The target is a winged helix-turn-helix domain-containing protein from Erysipelotrichaceae.

Target sequence: MSILLDDKTKSVCANGRNAHLTPHEYGILAYLMSHPNRTFTAEEIYRNAWNEEPYECRPIISVHIRHIREKIEVNPSQPMYLDSFWGKGYRYNQY

Starting nanobody, numbered sequentially rather than by an antibody scheme: DVQLQASGGGSVQAGGSLRLSCVASQNVFSLGAGGWYRQVPGSQRERVALIVRDGIDYAGSVEGRFTISRDNAKNSIYLQMNNLKPEDSAVYYCRAETYRDYWGQGTQVTVSS

The predicted pose of the binder on its target:
């Protein structure tokens, strides 16, 4: 099942549900979805979504990933689309 | 372990104001995110306000009426709630997030018409 983004409304449709994404949540998800199955560091994600050099960004990215999972995953505790890799970063899994 | 204590709830007539406070046992709101959520019985908990570093976000239903703020010296976040409506009645929970996720016990807000 694919996830669909709408840039005009900053929304996502996933698993038959629609949800509004904040600008940073949208920016993160769109960035990762543009490069499916590739792992990005928190710093890379921050630089892209905030358009500034990262500083103390790792817990900030972790928080945003959690919020996105709450909106797109069937079970946010066991994500299918938005994976974490300890010490490496985050990846969007294309199915 | 981090504990959050929410307070400031109560009963108020429509159009009134309340200020919620949430105190953390450690300095967690400056490291990640602070947020306010609310829940009515039978519904899922919904995010009302979020403060992350230099960004603030509100649910559309409260934008312009509610204001979240953070005081790092007191390990606290606040929710100023103005022009309250009966549909704002709920248990309000504060949340602190770093790599870990912490919730307060909640404080009841009741708005009568």

All structures and outcomes here are computed, not measured, with each effect inferred by comparing predicted interfaces.

## Variant 1: Arg53Lys

Arg53, in the binder's CDR2, hydrogen bonds to the backbone of target Tyr55 and Glu56 and lies against target Tyr55 and Ile60. Its replacement by lysine is predicted to weaken binding. The binder shifts, and Lys53 touches only target Pro59. The charge is conserved, so the cost probably comes from losing the arginine's hydrogen bonds with too little in return.

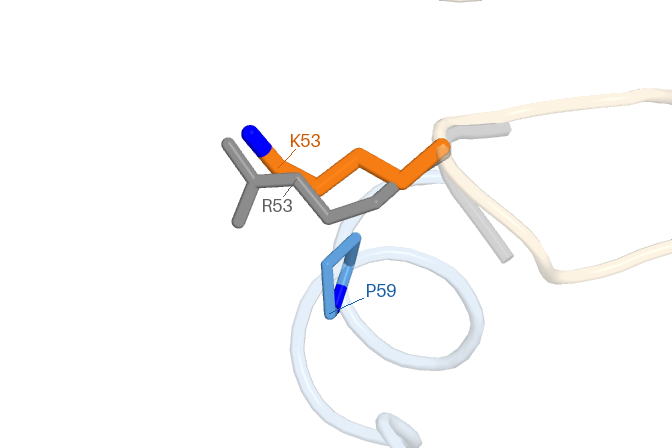
Arg53Lys near target Pro59, with the old binder laid onto the new pose, the old side chain in gray, the new one in orange and the target in blue. The close-ups each come from a single predicted structure, whose polar contacts are dashed; the text goes by what most predictions agree on, which may be fewer bonds.

## Variant 2: Arg53Phe and Arg95Lys

Phenylalanine replaces the hydrogen-bonding Arg53 of the starting design, and lysine replaces CDR3 Arg95, which forms a salt bridge with target Glu70 close to target Arg66. The variant is a far poorer predicted binder. It has no reliable placement on the target, and the effects of the two replacements cannot be separated.

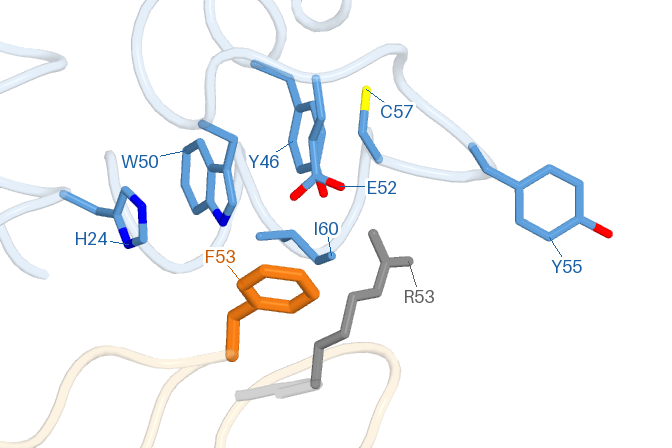
Arg53Phe among target residues including Tyr46, Trp50, Tyr55 and Ile60.

## Variant 3: Val52Gln and Glu97Tyr

Binder Val52, which rests on target Ile60 and His64, becomes glutamine. Binder Glu97, which pairs with target Arg66, hydrogen bonds to His67 and touches Val63, becomes tyrosine. Together the replacements are predicted to destabilize the complex severely. The binding geometry is left uncertain, and either the lost charge pair or a polar group in a nonpolar contact could be responsible.

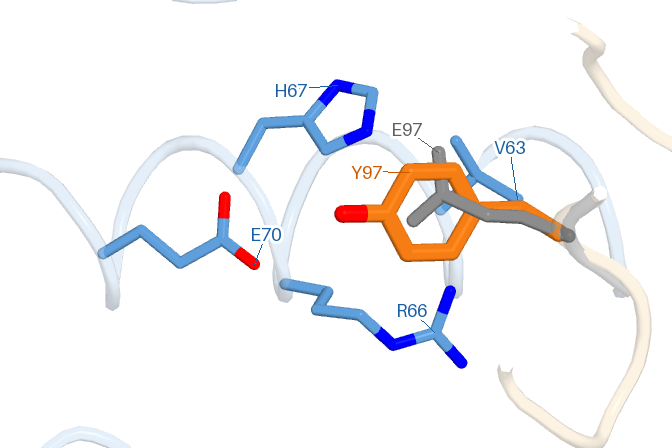
Glu97Tyr laid onto the earlier pose, with target Val63, Arg66, His67 and Glu70.

## Variant 4: Arg100Tyr

Tyrosine replaces CDR3 Arg100, which only grazes target Arg66. The change is predicted to be very harmful, and no dependable binding mode emerges. So slight a contact does not explain the result, although the arginine may help to shape its own loop.

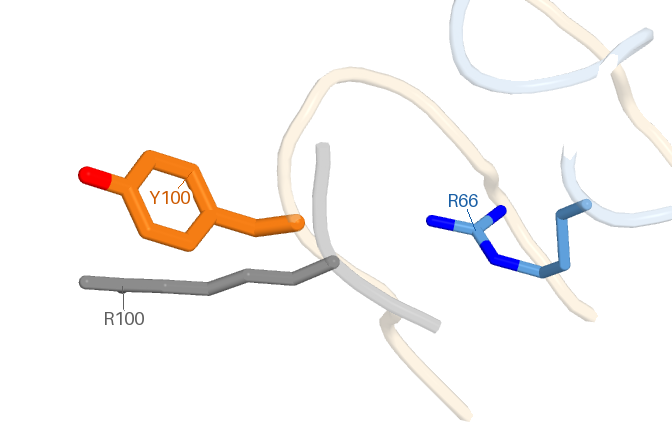
Arg100Tyr beside target Arg66.

## Variant 5: Ala33Gly and Glu97Pro

CDR1 Ala33, which sits against target Val63, becomes glycine, while Glu97, the partner of target Arg66 and His67, becomes proline. This variant is expected to be a much weaker binder, and its contacts cannot be assigned with confidence. Both replacements remove interacting groups and alter backbone flexibility, so either might disturb the binding loops.

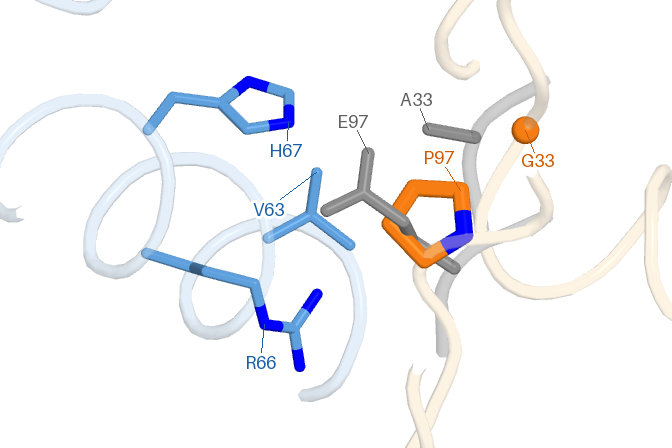
Glu97Pro and Ala33Gly laid onto the earlier pose, with target Val63, Arg66 and His67.

## Variant 6: Arg95Ala

Binder Arg95 is cut back to alanine, removing both its salt bridge to target Glu70 and a positive charge near target Arg66. Predicted binding weakens greatly, and the nanobody has no well-defined position. Any relief from repulsion appears to be outweighed by the loss of the salt bridge or of structural support for CDR3. The starting design remains the current lead.

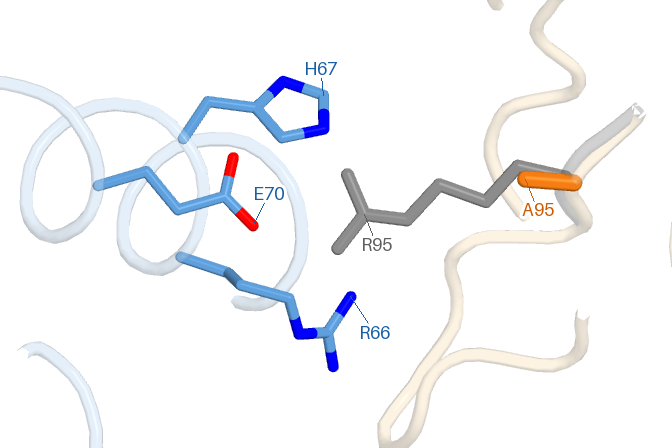
Arg95Ala laid onto the earlier pose, with target Arg66, His67 and Glu70.

## Variant 7: Arg53Lys and Gly55Asp

Lysine again replaces Arg53, the binder's link to the backbone of target Tyr55 and Glu56, and aspartate replaces binder Gly55, which has no consistent contact. The pair is predicted to strengthen binding, and the variant becomes the current lead.

In a shifted pose, Asp55 hydrogen bonds to target Thr22 and His24, including the His24 backbone. Lys53 hydrogen bonds to target Tyr46 and lies along Tyr46, Trp50 and Ile60. Binder Asp54 gains a hydrogen bond to target Trp50, and framework Arg47 a salt bridge to target Glu70. Since Arg53Lys alone is unfavorable, Asp55 makes the difference, at least alongside lysine. It probably suits this site because it meets the start of a helix, where exposed backbone amides favor a carboxylate.

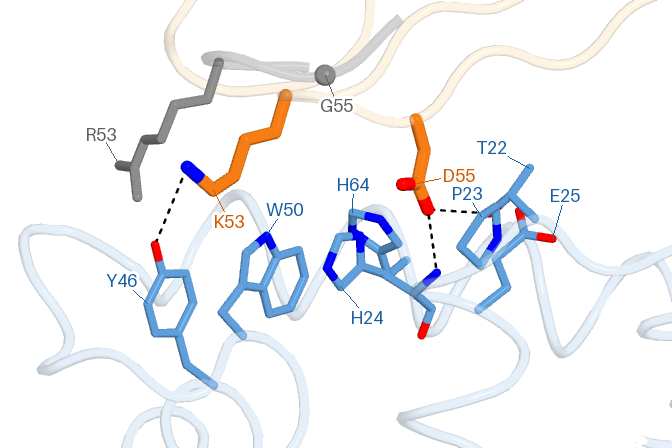
Arg53Lys and Gly55Asp with target residues including Thr22, His24, Tyr46 and Trp50.

## Variant 8: Leu31Lys

CDR1 Leu31, in marginal contact with target Pro59 and Ile60, becomes lysine. This replacement is predicted to be helpful and is carried forward. Lys31 brushes the same residues and also target Glu56. No firm contact explains the gain, but lysine may suit an exposed position near an acidic residue better than leucine does.

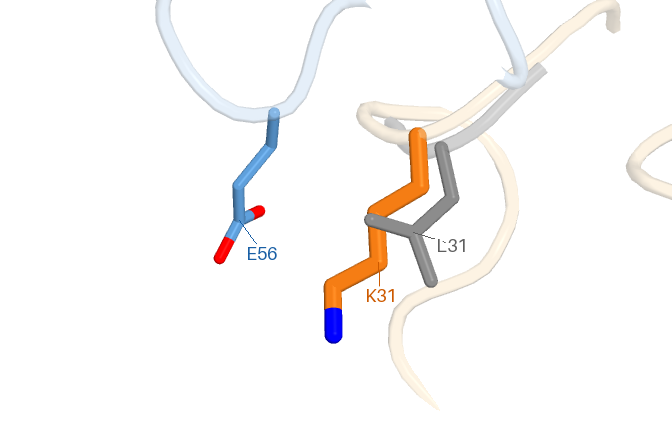
Leu31Lys near target Glu56.

## Variant 9: Asp57Tyr

Binder Asp57 touches target Thr22 and forms a salt bridge with Lys71, although it also lies near the like charge of target Glu25. With tyrosine here, the nanobody is a poorer predicted binder than the current lead. Tyr57 rests on target Thr22 and Pro23, while the bridge to Lys71 disappears, as does that between binder Arg47 and target Glu70. The added packing apparently fails to repay the lost charge pairs.

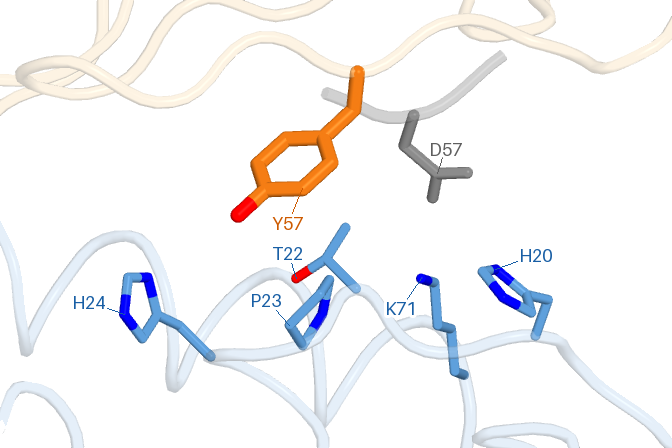
Asp57Tyr with target His20, Thr22, Pro23, His24 and Lys71.

## Variant 10: Asp54Asn

Binder Asp54, hydrogen bonded to target Trp50, is exchanged for its neutral counterpart, asparagine. The replacement is predicted to destabilize the complex. Asn54 keeps the bond and touches target His24, and binder Lys53 gains a salt bridge to target Glu52. These contacts do not account for the decline, which may reflect a preference for the negative charge itself.

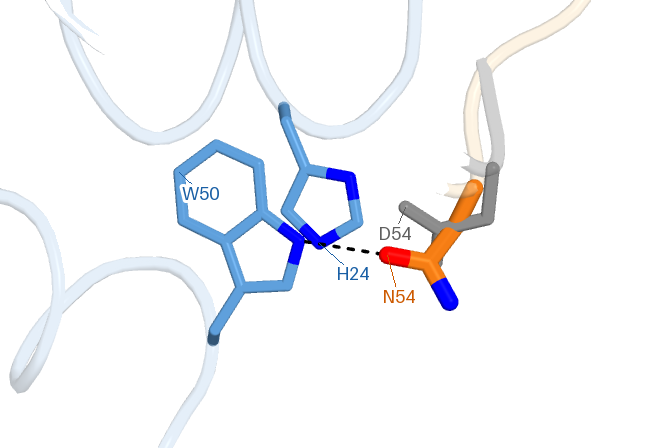
Asp54Asn beside target His24 and Trp50.

## Variant 11: Asp55Leu and Glu97Asp

Leucine replaces Asp55, which in the current lead hydrogen bonds to target Thr22, His24 and His64. Aspartate replaces binder Glu97, which engages target Arg66 and His67. The combination is predicted to be very harmful and yields no trustworthy pose. Leucine cannot make side-chain hydrogen bonds, and the shorter acid may not reach its partners, but their shares in the loss are unknown.

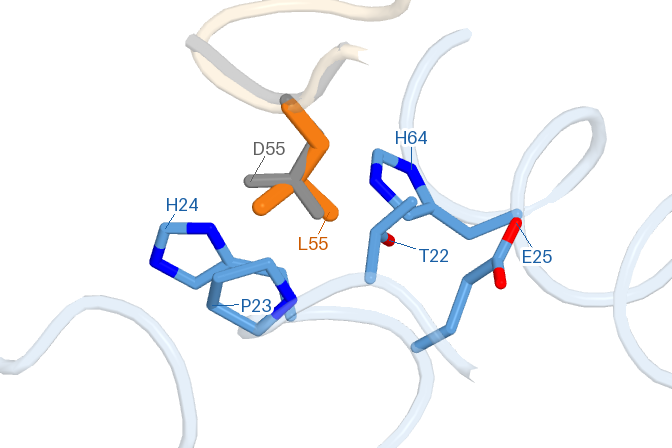
Asp55Leu laid onto the earlier pose, with target residues including Thr22, His24 and His64.

## Variant 12: Lys53Ile

Binder Lys53, which hydrogen bonds to target Tyr46 and also contacts Trp50 and Ile60, becomes isoleucine. A much weaker binder is expected, with no clear orientation on the target. Although the surroundings are largely nonpolar, a branched side chain without a polar tip seems a poor substitute for the long, flexible lysine.

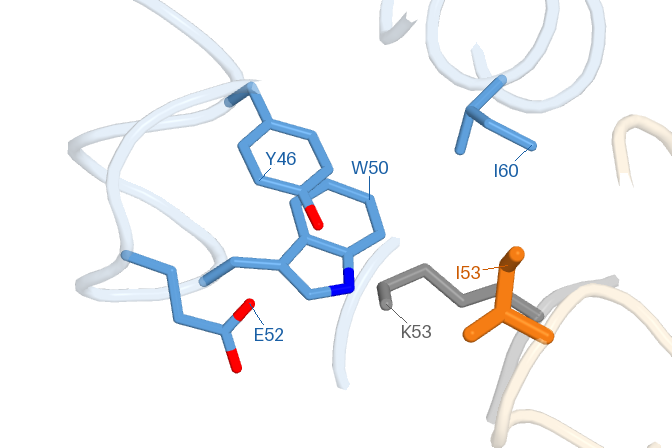
Lys53Ile with target Tyr46, Trp50, Glu52 and Ile60.

## Variant 13: Asp57Trp

Tryptophan takes the place of binder Asp57, the neighbor of target Thr22 and salt-bridge partner of target Lys71. This is predicted to weaken binding sharply. Trp57 retains only the Thr22 contact, and a new bridge from binder Lys53 to target Glu52 does not compensate. As with tyrosine, the result suggests that a small acid suits this position better than a large ring.

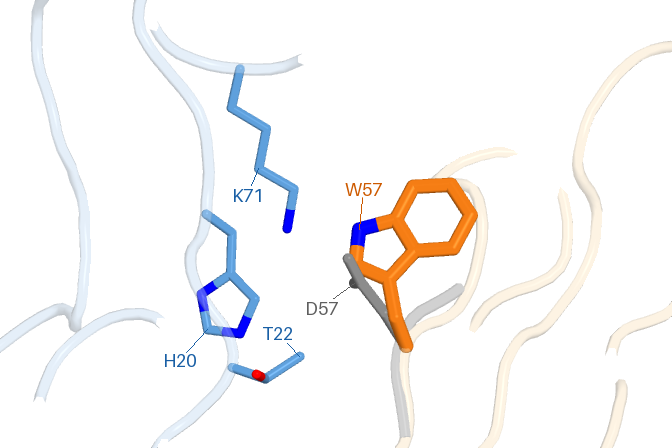
Asp57Trp with target His20, Thr22 and Lys71.

## Variant 14: Asp55Phe and Tyr99Lys

Binder Asp55, bonded to target Thr22, His24 and His64, becomes phenylalanine. CDR3 Tyr99, which lies across target Arg58, Pro59 and Ser62, becomes lysine. The predicted complex is greatly destabilized and its arrangement is unresolved. The lost aspartate bonds are one plausible cause, and the exchange of a packing ring for a positive charge near target Arg58 is another.

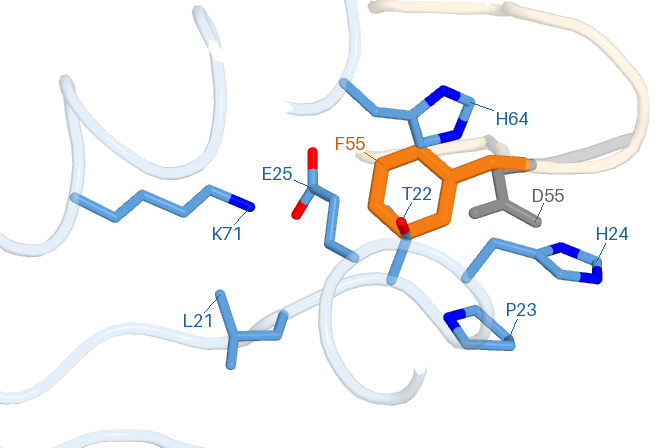
Asp55Phe laid onto the earlier pose, with target residues including Thr22, His24, Glu25 and His64.

## Variant 15: Gly32Phe and Thr98Met

Phenylalanine replaces CDR1 Gly32, which scarcely reaches target Ile60, and methionine replaces CDR3 Thr98, whose backbone hydrogen bonds to target Arg66. The result is a far poorer predicted binder. Phe32 meets target Pro59 and Met98 only skims Arg66. Binder Lys31 gains a salt bridge to target Glu56, while binder Tyr99 loses contact with target Arg58. Bulk at a former glycine may crowd the loops, though neither replacement is tested alone.

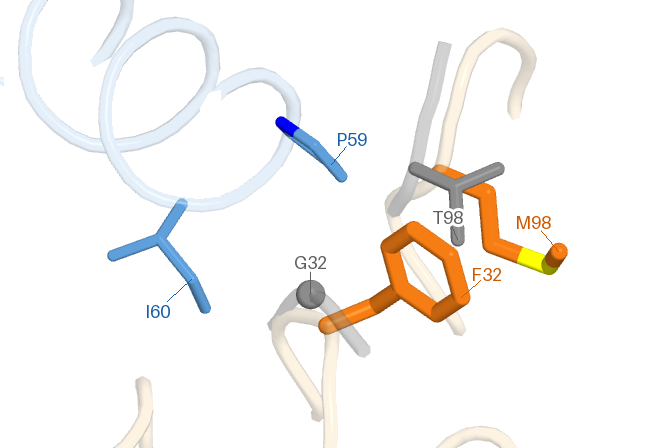
Gly32Phe and Thr98Met with target Pro59 and Ile60.

## Variant 16: Lys53Ser

Binder Lys53, set against target Tyr46, Trp50 and Ile60, is shortened to serine. The replacement is predicted to be harmful. Ser53 hydrogen bonds to Trp50 and still touches Ile60, but no longer reaches Tyr46. Binder Asp54, Asp55 and Thr98 lose their hydrogen bonds to target Trp50, His64 and Arg66, respectively. The penalty is smaller than with isoleucine, suggesting that both polarity and length matter here.

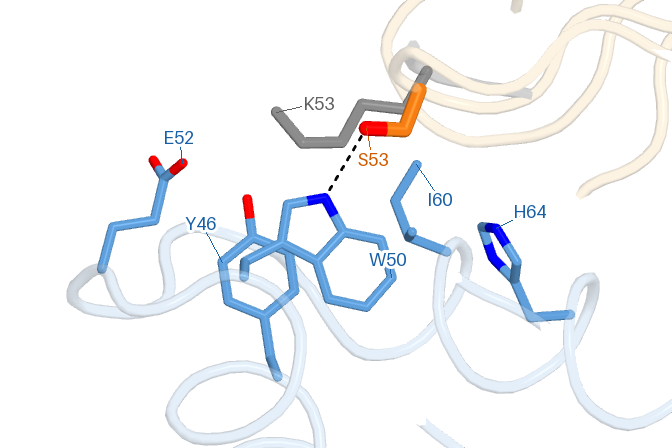
Lys53Ser with target Tyr46, Trp50, Glu52, Ile60 and His64.

## Variant 17: Thr98Tyr

Binder Thr98, which bonds to target Arg66 through its backbone, becomes tyrosine. The change is predicted to stabilize the complex, making this variant the current lead. Tyr98 settles against target Pro59 and binder Ala33 regains contact with target Val63, although the backbone bond is lost and binder Tyr99 leaves target Arg58. Aromatic rings often pack favorably on proline, which may explain the net gain.

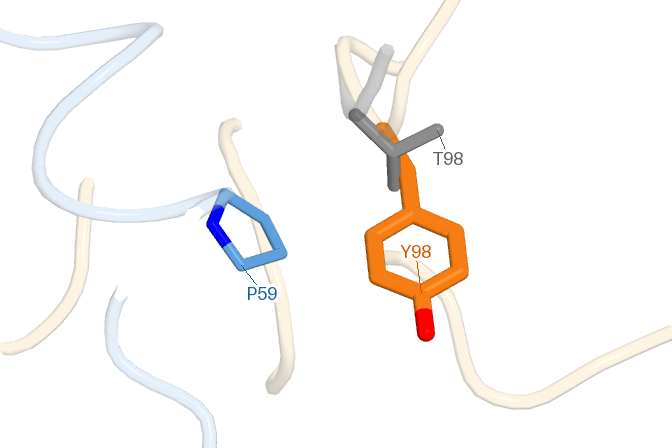
Thr98Tyr beside target Pro59.

## Variant 18: Val52Asp

Aspartate replaces binder Val52, which now lies against target Val63 and His64. The variant is expected to be a much weaker binder. Asp52 hydrogen bonds to target His64 and His67, but the pose shifts. Binder Ala33 parts from target Val63, Lys53 loses its bond to target Tyr46, and Glu97 its packing against target His67. The new bonds probably cannot offset placing a charge in a nonpolar contact.

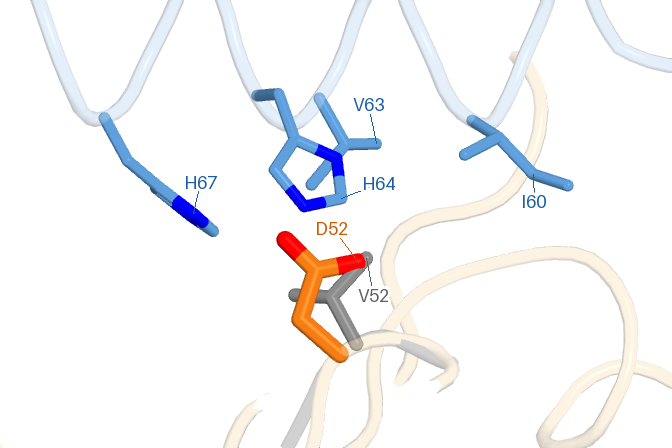
Val52Asp with target Ile60, Val63, His64 and His67.

## The resulting design

The best design overall is variant 17, which carries Leu31Lys, Arg53Lys, Gly55Asp and Thr98Tyr. It is a far better predicted binder than the starting nanobody, and its interface is modelled with confidence.

Final sequence: DVQLQASGGGSVQAGGSLRLSCVASQNVFSKGAGGWYRQVPGSQRERVALIVKDDIDYAGSVEGRFTISRDNAKNSIYLQMNNLKPEDSAVYYCRAEYYRDYWGQGTQVTVSS

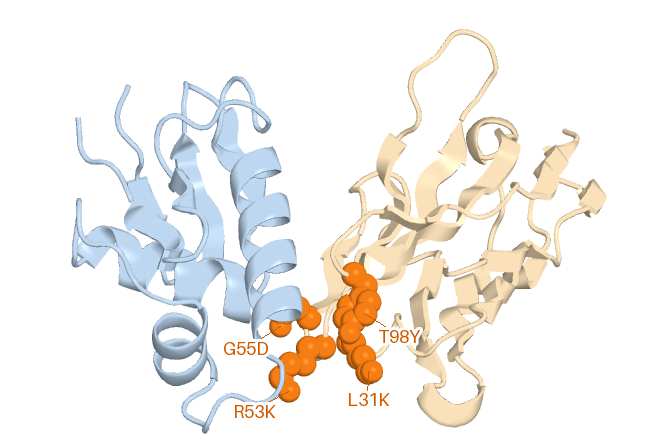
The final complex, with the target in pale blue, the binder in pale orange and the side chains that differ from the start as orange spheres.

The predictions favor a CDR2 with small acids around a nonpolar contact. Binder Asp55 bonds to target Thr22, His24 and His64, Asp54 to target Trp50, and Asp57 pairs with target Lys71. Alongside Asp55, position 53 is best served by lysine, whose long chain and polar tip suit target Tyr46, Trp50 and Ile60. Binder Ala33, Leu50 and Val52 supply nonpolar packing on the target helix bearing Val63, His64 and His67, while framework Arg47 pairs with target Glu70.

In CDR3, the favored design offers Glu97 and Asp101 to target Arg66 and the rings of Tyr98 and Tyr99 to target Pro59. The predictions also favor keeping binder Arg95 and Arg100 and placing lysine at position 31, although the final contacts do not explain these preferences. They argue against an acid at binder position 52, a short or branched residue at 53, a neutral amide at 54 and aromatic bulk at 57. Hydrophobic residues at 55, bulk at 32 and replacements of Glu97 also look unfavorable, though that evidence comes only from paired changes.